User: How can a binder grip a site where greasy side chains lie among charged ones, and covering the first risks cutting the second off from water? The target is V-type ATP synthase subunit F from candidate-phyla bacteria.

Target: MRIGILGDNKSVLAFGALGVETFGVSGQNELLEAIQKIKAMDFVILLITEDIAQNYEQTIRDLFQETLPACLVIPGVNKDSSKAKEGLKKILERALGSENFIN

Starting nanobody: EVQLVESGGGLVKPGGSLRLSCAASGFRISFWYMAWFRQAPGKEREFVSKISTYGSTYYADSVKGRFTISRDNAKNSLYLQMNSLRAEDTAVYYCARIRKYGGDETLIWGQGTLVTVSS

A model of the two together, with the target as the first chain:
Amino acid sequence: MRIGILGDNKSVLAFGALGVETFGVSGQNELLEAIQKIKAMDFVILLITEDIAQNYEQTIRDLFQETLPACLVIPGVNKDSSKAKEGLKKILERALGSENFIN
Amino acid sequence: EVQLVESGGGLVKPGGSLRLSCAASGFRISFWYMAWFRQAPGKEREFVSKISTYGSTYYADSVKGRFTISRDNAKNSLYLQMNSLRAEDTAVYYCARIRKYGGDETLIWGQGTLVTVSS
Repeated sequence: MRIGILGDNKSVLAFGALGVETFGVSGQNELLEAIQKIKAMDFVILLITEDIAQNYEQTIRDLFQETLPACLVIPGVNKDSSKAKEGLKKILERALGSENFIN
Repeated sequence: EVQLVESGGGLVKPGGSLRLSCAASGFRISFWYMAWFRQAPGKEREFVSKISTYGSTYYADSVKGRFTISRDNAKNSLYLQMNSLRAEDTAVYYCARIRKYGGDETLIWGQGTLVTVSS
């Protein structure tokens, strides 16, 4: 199962330790580049951190169109990257059997 | 055009149940926190419930254990199951799109649906 994370740089750095492929963005140009890379890959699931998803929803939908993989919007890292990684594992465990994915 | 349209309100006896629906258009509810608020006559609008982008749910103390928020991302719709209704639950219920850490420009409201709990 190939899983990618699109998010702010702090979050993707922390979550990269879980062995998922990371796409860190801080602005629109980096988002465009990241989406082009993701579209060329065969991810089963794309995780998107909340700030990126909400700040750029329309851009993400416009650029992916019908090629958007199954997506889940997740919290980013605030202070403690270890707690954030544990939180993400729990979210993924629950989400595999849920309706929280988009598409 | 971004829209939220509530439905399912009505008259119900105390102890009864009602399910509210909110159809969203112009955006994907899966990208946003979604919420229910309510406003009783002569009172300020108050928080009822919200649901995160990943399914975590939150409730006002007055409704915990009686109300259940849910959503269907495929239908782009938000729901509120209301059980054990009381007269104090009488209000216009509003669906809302909110940010986790909100800015006013991202806040969108529906038109509301009236719930009346009366014997």

Expert: It has to match both shape and charge. Every structure and binding effect here is a model's prediction, untested by experiment. Numbering is sequential along each chain, with no antibody scheme. Each variant is built on the incumbent, the best design so far.

User: In the binder's CDR2, Y54 rests against target P75 and I91. What does Y54T do?

Expert: The variant is less likely to bind, by the model. It has no reliable pose, but threonine may be too short to cover that nonpolar patch.

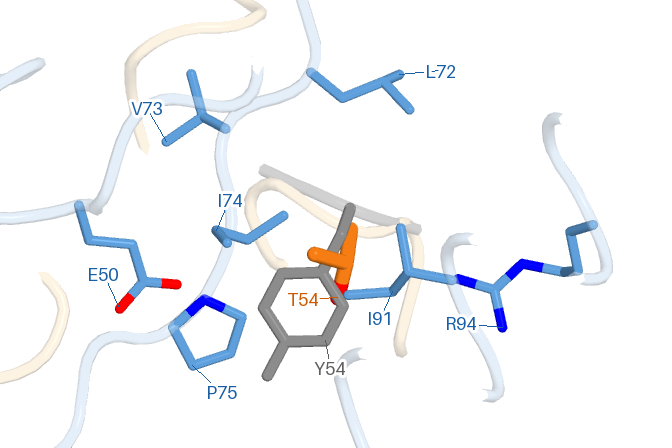
Y54T near target P75 and I91, with the old side chain gray, the new one orange and target residues blue. The close-ups each come from a single predicted structure, whose polar contacts are dashed; a bond that most other predictions lack is treated as absent in the text.

User: K100 in CDR3 forms a salt bridge with target E50. What about K100I?

Expert: Predicted binding becomes less likely. The pose is uncertain, though isoleucine cannot pair with an acid, which may be the cost.

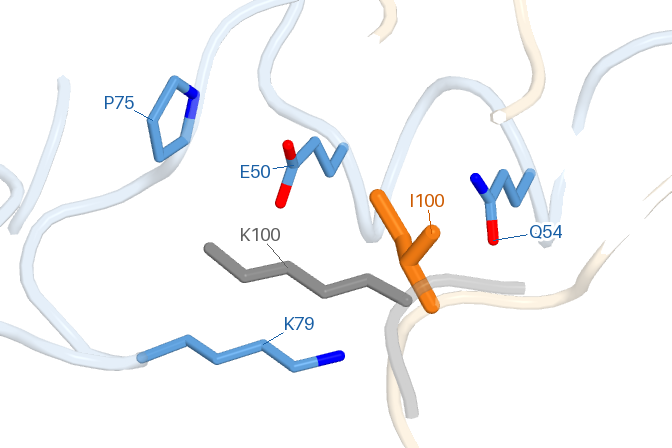
K100I beside target E50 and Q54.

User: Its neighbor R99 hydrogen-bonds to target N55. How does R99Q fare?

Expert: The model rates it less likely to bind and cannot place it confidently. Glutamine can hydrogen-bond, but perhaps lacks the reach.

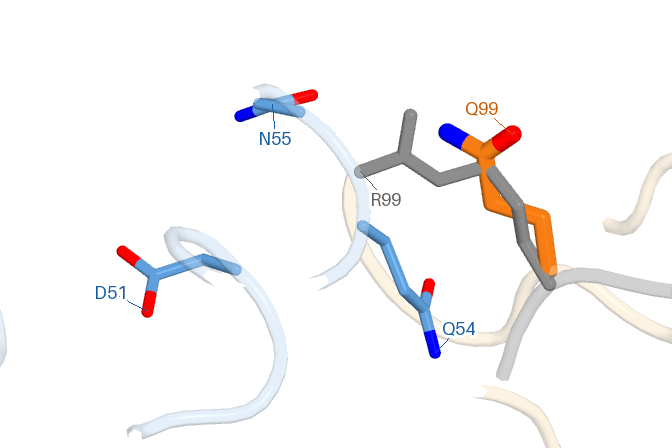
R99Q with target D51, Q54 and N55.

User: F31 in CDR1 contacts target A53, E57, I60, V73 and I102, and its backbone bonds to Q54. What if F31R/Y54H changes both it and the tyrosine over target P75 and I91?

Expert: Binding is far less likely, by the model, with no dependable pose. Burying arginine among nonpolar groups could be costly, but the two replacements cannot be judged separately.

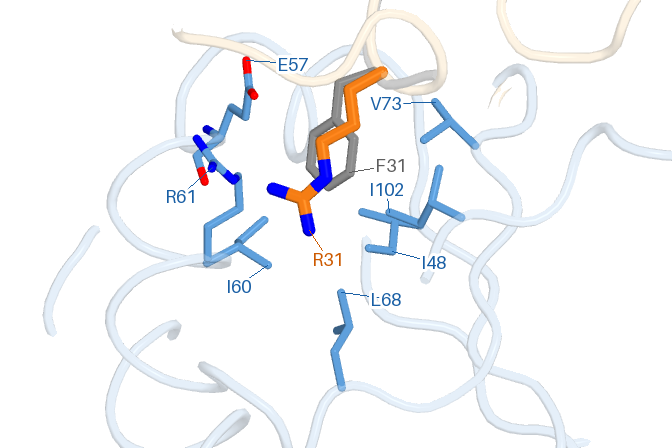
F31R laid onto the earlier design's pose, among target E57, I60 and V73.

User: And R99D, at the arginine that bonds to target N55?

Expert: It is predicted less likely to bind, so the start remains the incumbent. No clear pose emerges; aspartate is short, and nearby target D51 might repel it.

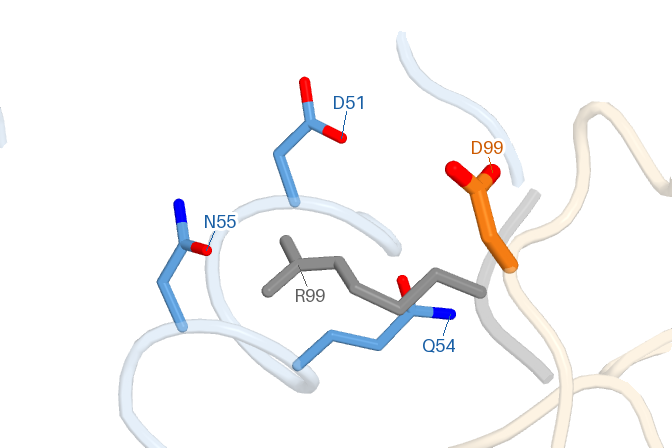
R99D with target D51, Q54 and N55.

User: R28 in CDR1 lies against target R61 and makes a backbone hydrogen bond with E57. What comes of R28T?

Expert: This variant is more likely to bind, by the model, and becomes the incumbent. Threonine keeps the backbone bond and adds another hydrogen bond to target E57. Removing a positive charge beside target R61 plausibly helps. The gain comes even though binder Y33 and K100 lose their bonds to target E50.

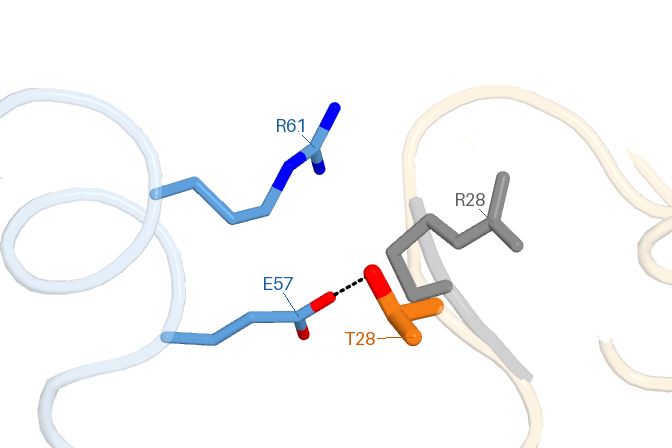
R28T beside target E57 and R61.

User: What does Y54I do at the tyrosine covering target P75 and I91?

Expert: It leaves the design less likely to bind in the prediction. Isoleucine touches target I74 and I91 and makes a backbone bond with R94, while binder T28 picks up target I102. Losing target P75 may matter, but the contacts do not clearly explain the drop.

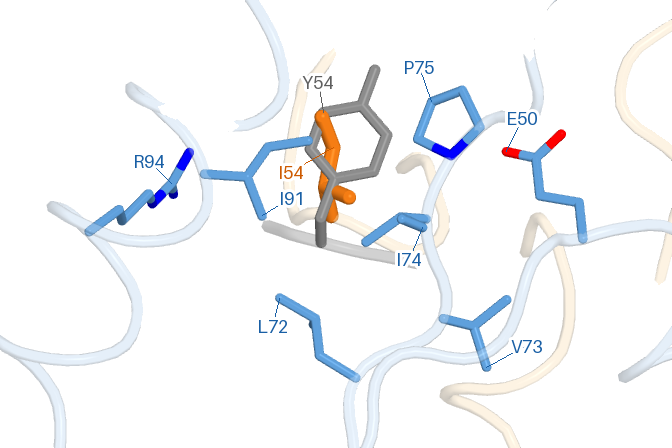
Y54I among target I74, P75, I91 and R94.

User: W32 in CDR1 leans on target Q54 and hydrogen-bonds to E57. What about W32L?

Expert: By the model, it is far less likely to bind, and no trustworthy pose remains. Leucine has neither the broad ring nor its NH donor, suggesting that one or both matter here.

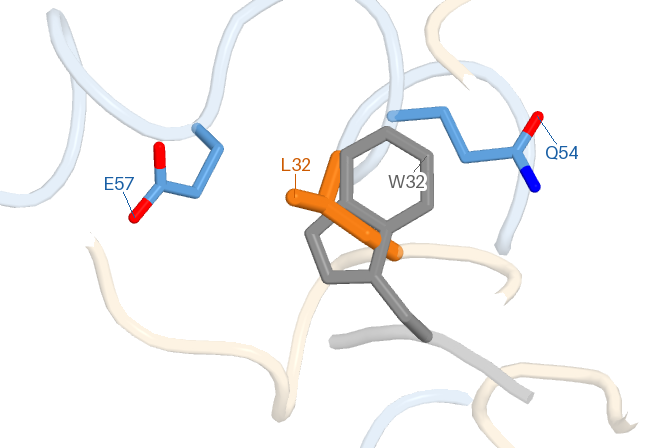
W32L beside target Q54 and E57.

User: Binder Y33 now only grazes target E50, while Y54 still covers target P75 and I91. How does Y33N/Y54E do?

Expert: The pair is computed to be less likely to bind. N33 also just brushes target E50. E54 keeps the tyrosine's packing partners and adds a backbone bond with target R94, but sits near E50, so repulsion between the acids may contribute.

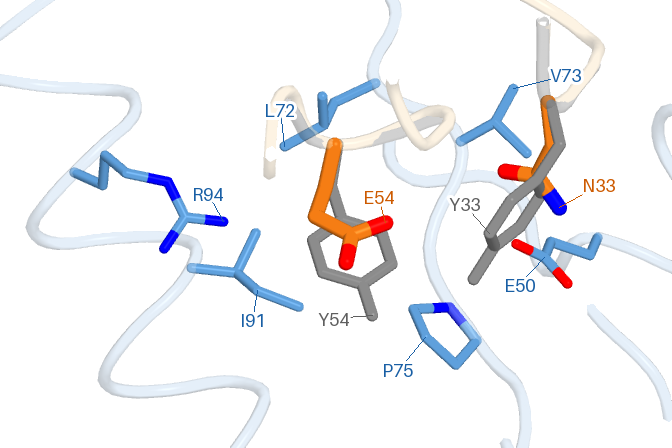
Y33N/Y54E with target E50, P75, I91 and R94.

User: S56 in CDR2 scarcely reaches target R94, much as Y33 does target E50. What about Y33R/S56D?

Expert: The model finds it more likely to bind, and both replacements carry forward. R33 forms a salt bridge with target E50, D56 forms one with target R94, and binder Y54 gains target L72. Matching opposite charges probably explains the gain, though neither bridge is tested alone.

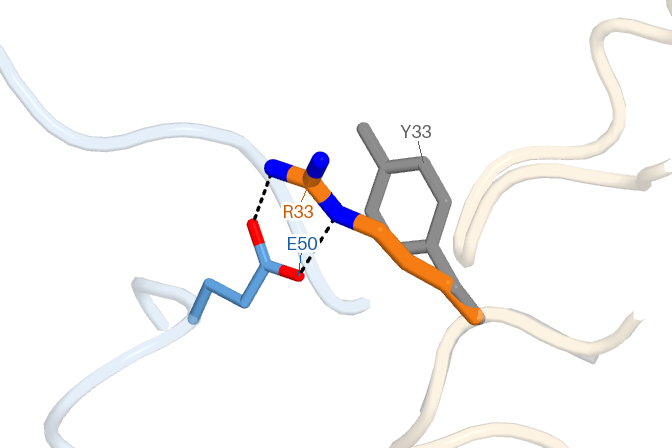
Y33R beside target E50.

User: Binder F31 now touches target A53, E57 and V73, and Y54 touches target L72, P75 and I91. Binder S52 and Y101 have no lasting contacts. What does F31W/S52N/Y54I/Y101S do?

Expert: It is more likely to bind, by the model, and takes over as incumbent. W31 keeps those contacts and the backbone bond to target Q54, adding I48, I60, R61 and C71. I54 meets target L72, I74 and I91, with a backbone bond to R94. N52 and S101 find no steady partner, and binder T28 settles against target R61.

The larger ring may fill the hydrophobic patch better, but no replacement can claim sole credit. Y54I alone is unfavorable in an earlier background, so it either behaves differently here or is outweighed.

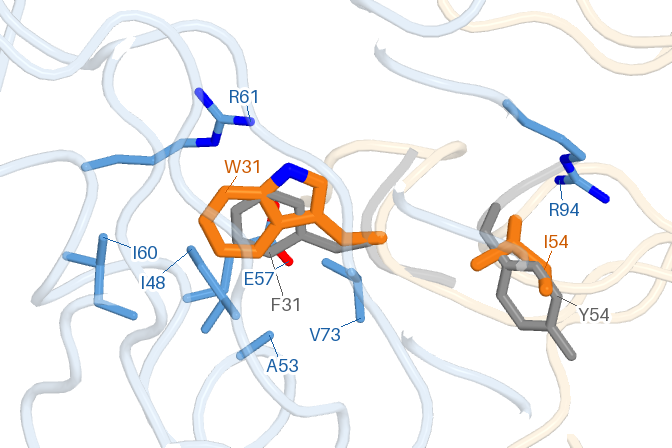
F31W and Y54I with target I48, I60, V73 and R94.

User: Binder T28 now hydrogen-bonds to target E57 and R61. What about T28Y?

Expert: Predicted binding is about as likely as before, so T28 stays. Tyrosine keeps the backbone bond and lies against target E57, R61 and L68. Target R61 gains a backbone bond with binder G26 but loses contact with binder W31. New packing seems to offset the lost side-chain bonds.

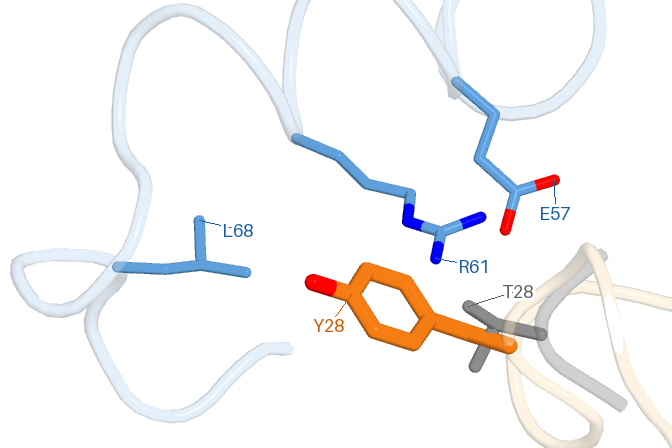
T28Y among target E57, R61 and L68.

User: In CDR1, F27 skims target E57 and S30 has no steady partner. I54 sits on target L72, I74 and I91, and R99 bonds to target N55. How does F27R/S30Q/I54M/R99Q fare?

Expert: The model makes it far less likely to bind. R27 pairs with target E57, Q30 bonds to the backbone of target C71, M54 covers target L72, P75 and I91, and K100 gains a backbone bond with target Q54. However, Q99 merely grazes that glutamine, W31 and W32 lose their hold on it, and T28 loses a bond to target E57. The new contacts apparently cannot repay those losses.

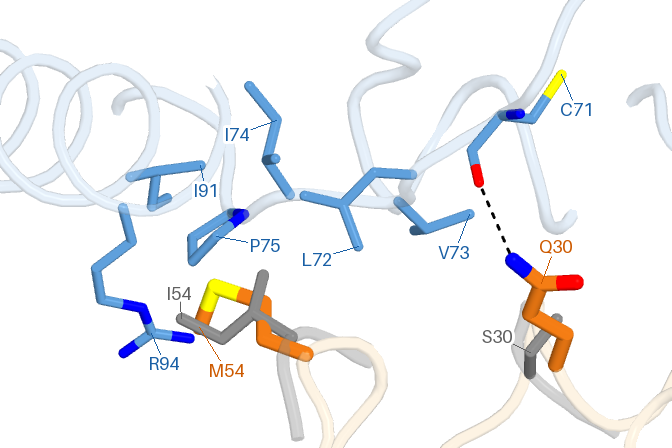
I54M and S30Q with target C71, L72, P75 and I91.

User: What does R99Y do where arginine bonds to target N55?

Expert: It is about equally likely to bind, by the model, and R99 stays. Tyrosine keeps that bond and rests on target Q54. Set beside glutamine and aspartate, this suggests that reach matters more than positive charge.

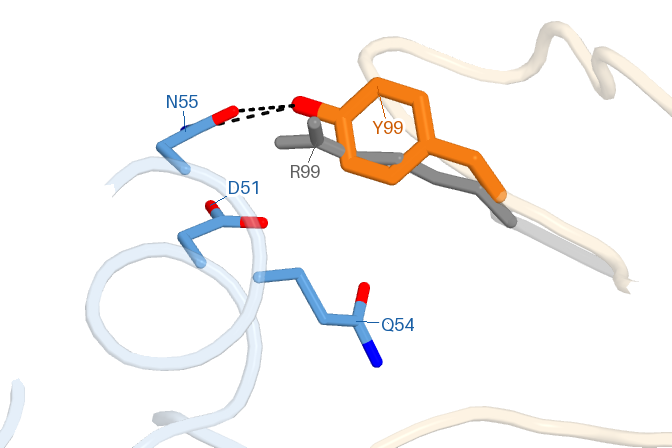
R99Y with target D51, Q54 and N55.

User: F27N/S30K/W31F/I54L changes two loosely engaged CDR1 residues, plus W31 on the patch around target I60 and I54 against target I91. What happens?

Expert: Binding becomes far less likely in the model. Without a credible pose the cause is unclear, though altering both hydrophobic contacts together may spoil the fit.

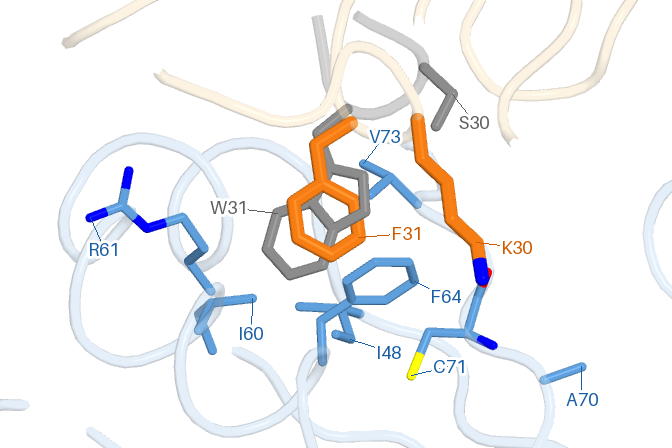
W31F and S30K near target I48, I60, C71 and V73.

User: T53 in CDR2 touches target E50 and V73 and bonds to the V73 backbone. What about S30V/W31S/T53R/R99L, which also replaces the unengaged serine, the tryptophan on target I60 and the partner of target N55?

Expert: This variant is predicted far less likely to bind, and the incumbent stands. Its pose is unresolved. Serine removes the large ring, arginine may crowd the target strand, and leucine's side chain cannot hydrogen-bond; any of these could contribute.

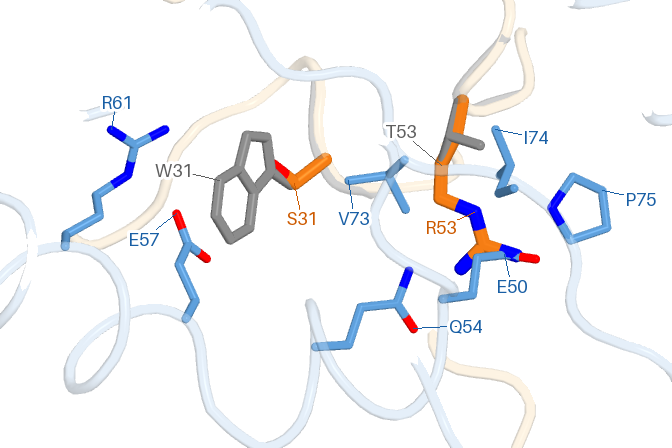
W31S and T53R laid onto the earlier design's pose, near target E50, E57 and V73.

User: Which design is best overall?

Expert: The one carrying R28T/F31W/Y33R/S52N/Y54I/S56D/Y101S. By the model, it is far more likely to bind than the start, and its interface is predicted with confidence.

Final nanobody: EVQLVESGGGLVKPGGSLRLSCAASGFTISWWRMAWFRQAPGKEREFVSKINTIGDTYYADSVKGRFTISRDNAKNSLYLQMNSLRAEDTAVYYCARIRKSGGDETLIWGQGTLVTVSS

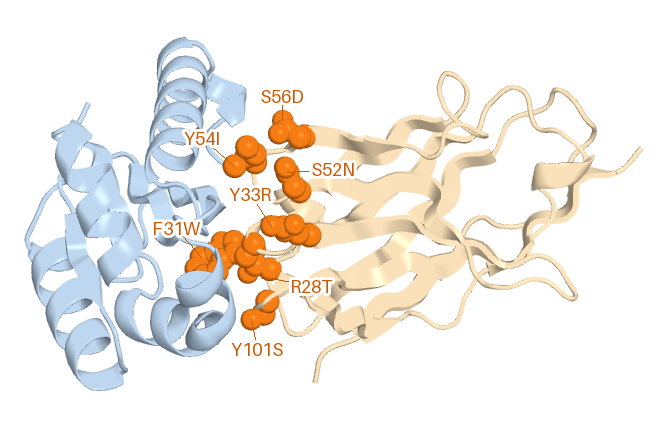
The whole final complex, with the target pale blue, the binder pale orange and side chains that differ from the start as orange spheres.

User: What does this target want from a binder?

Expert: The predictions favor large aromatics in CDR1, with W31 across target I48, I60 and V73, and W32 against target Q54 and E57. In CDR2, they favor T53 bonded to the target backbone and a sizeable hydrophobic residue at 54, tyrosine or isoleucine depending on context.

Around that core, they favor complementary charges, R33 for target E50 and D56 for target R94. Binder position 28 suits uncharged threonine or tyrosine, and 99 suits a hydrogen-bonding side chain long enough to reach target N55.

They argue against shrinking W32, short side chains at 54 or 99, acids near target E50 or D51, and combinations that give up the large ring at 31.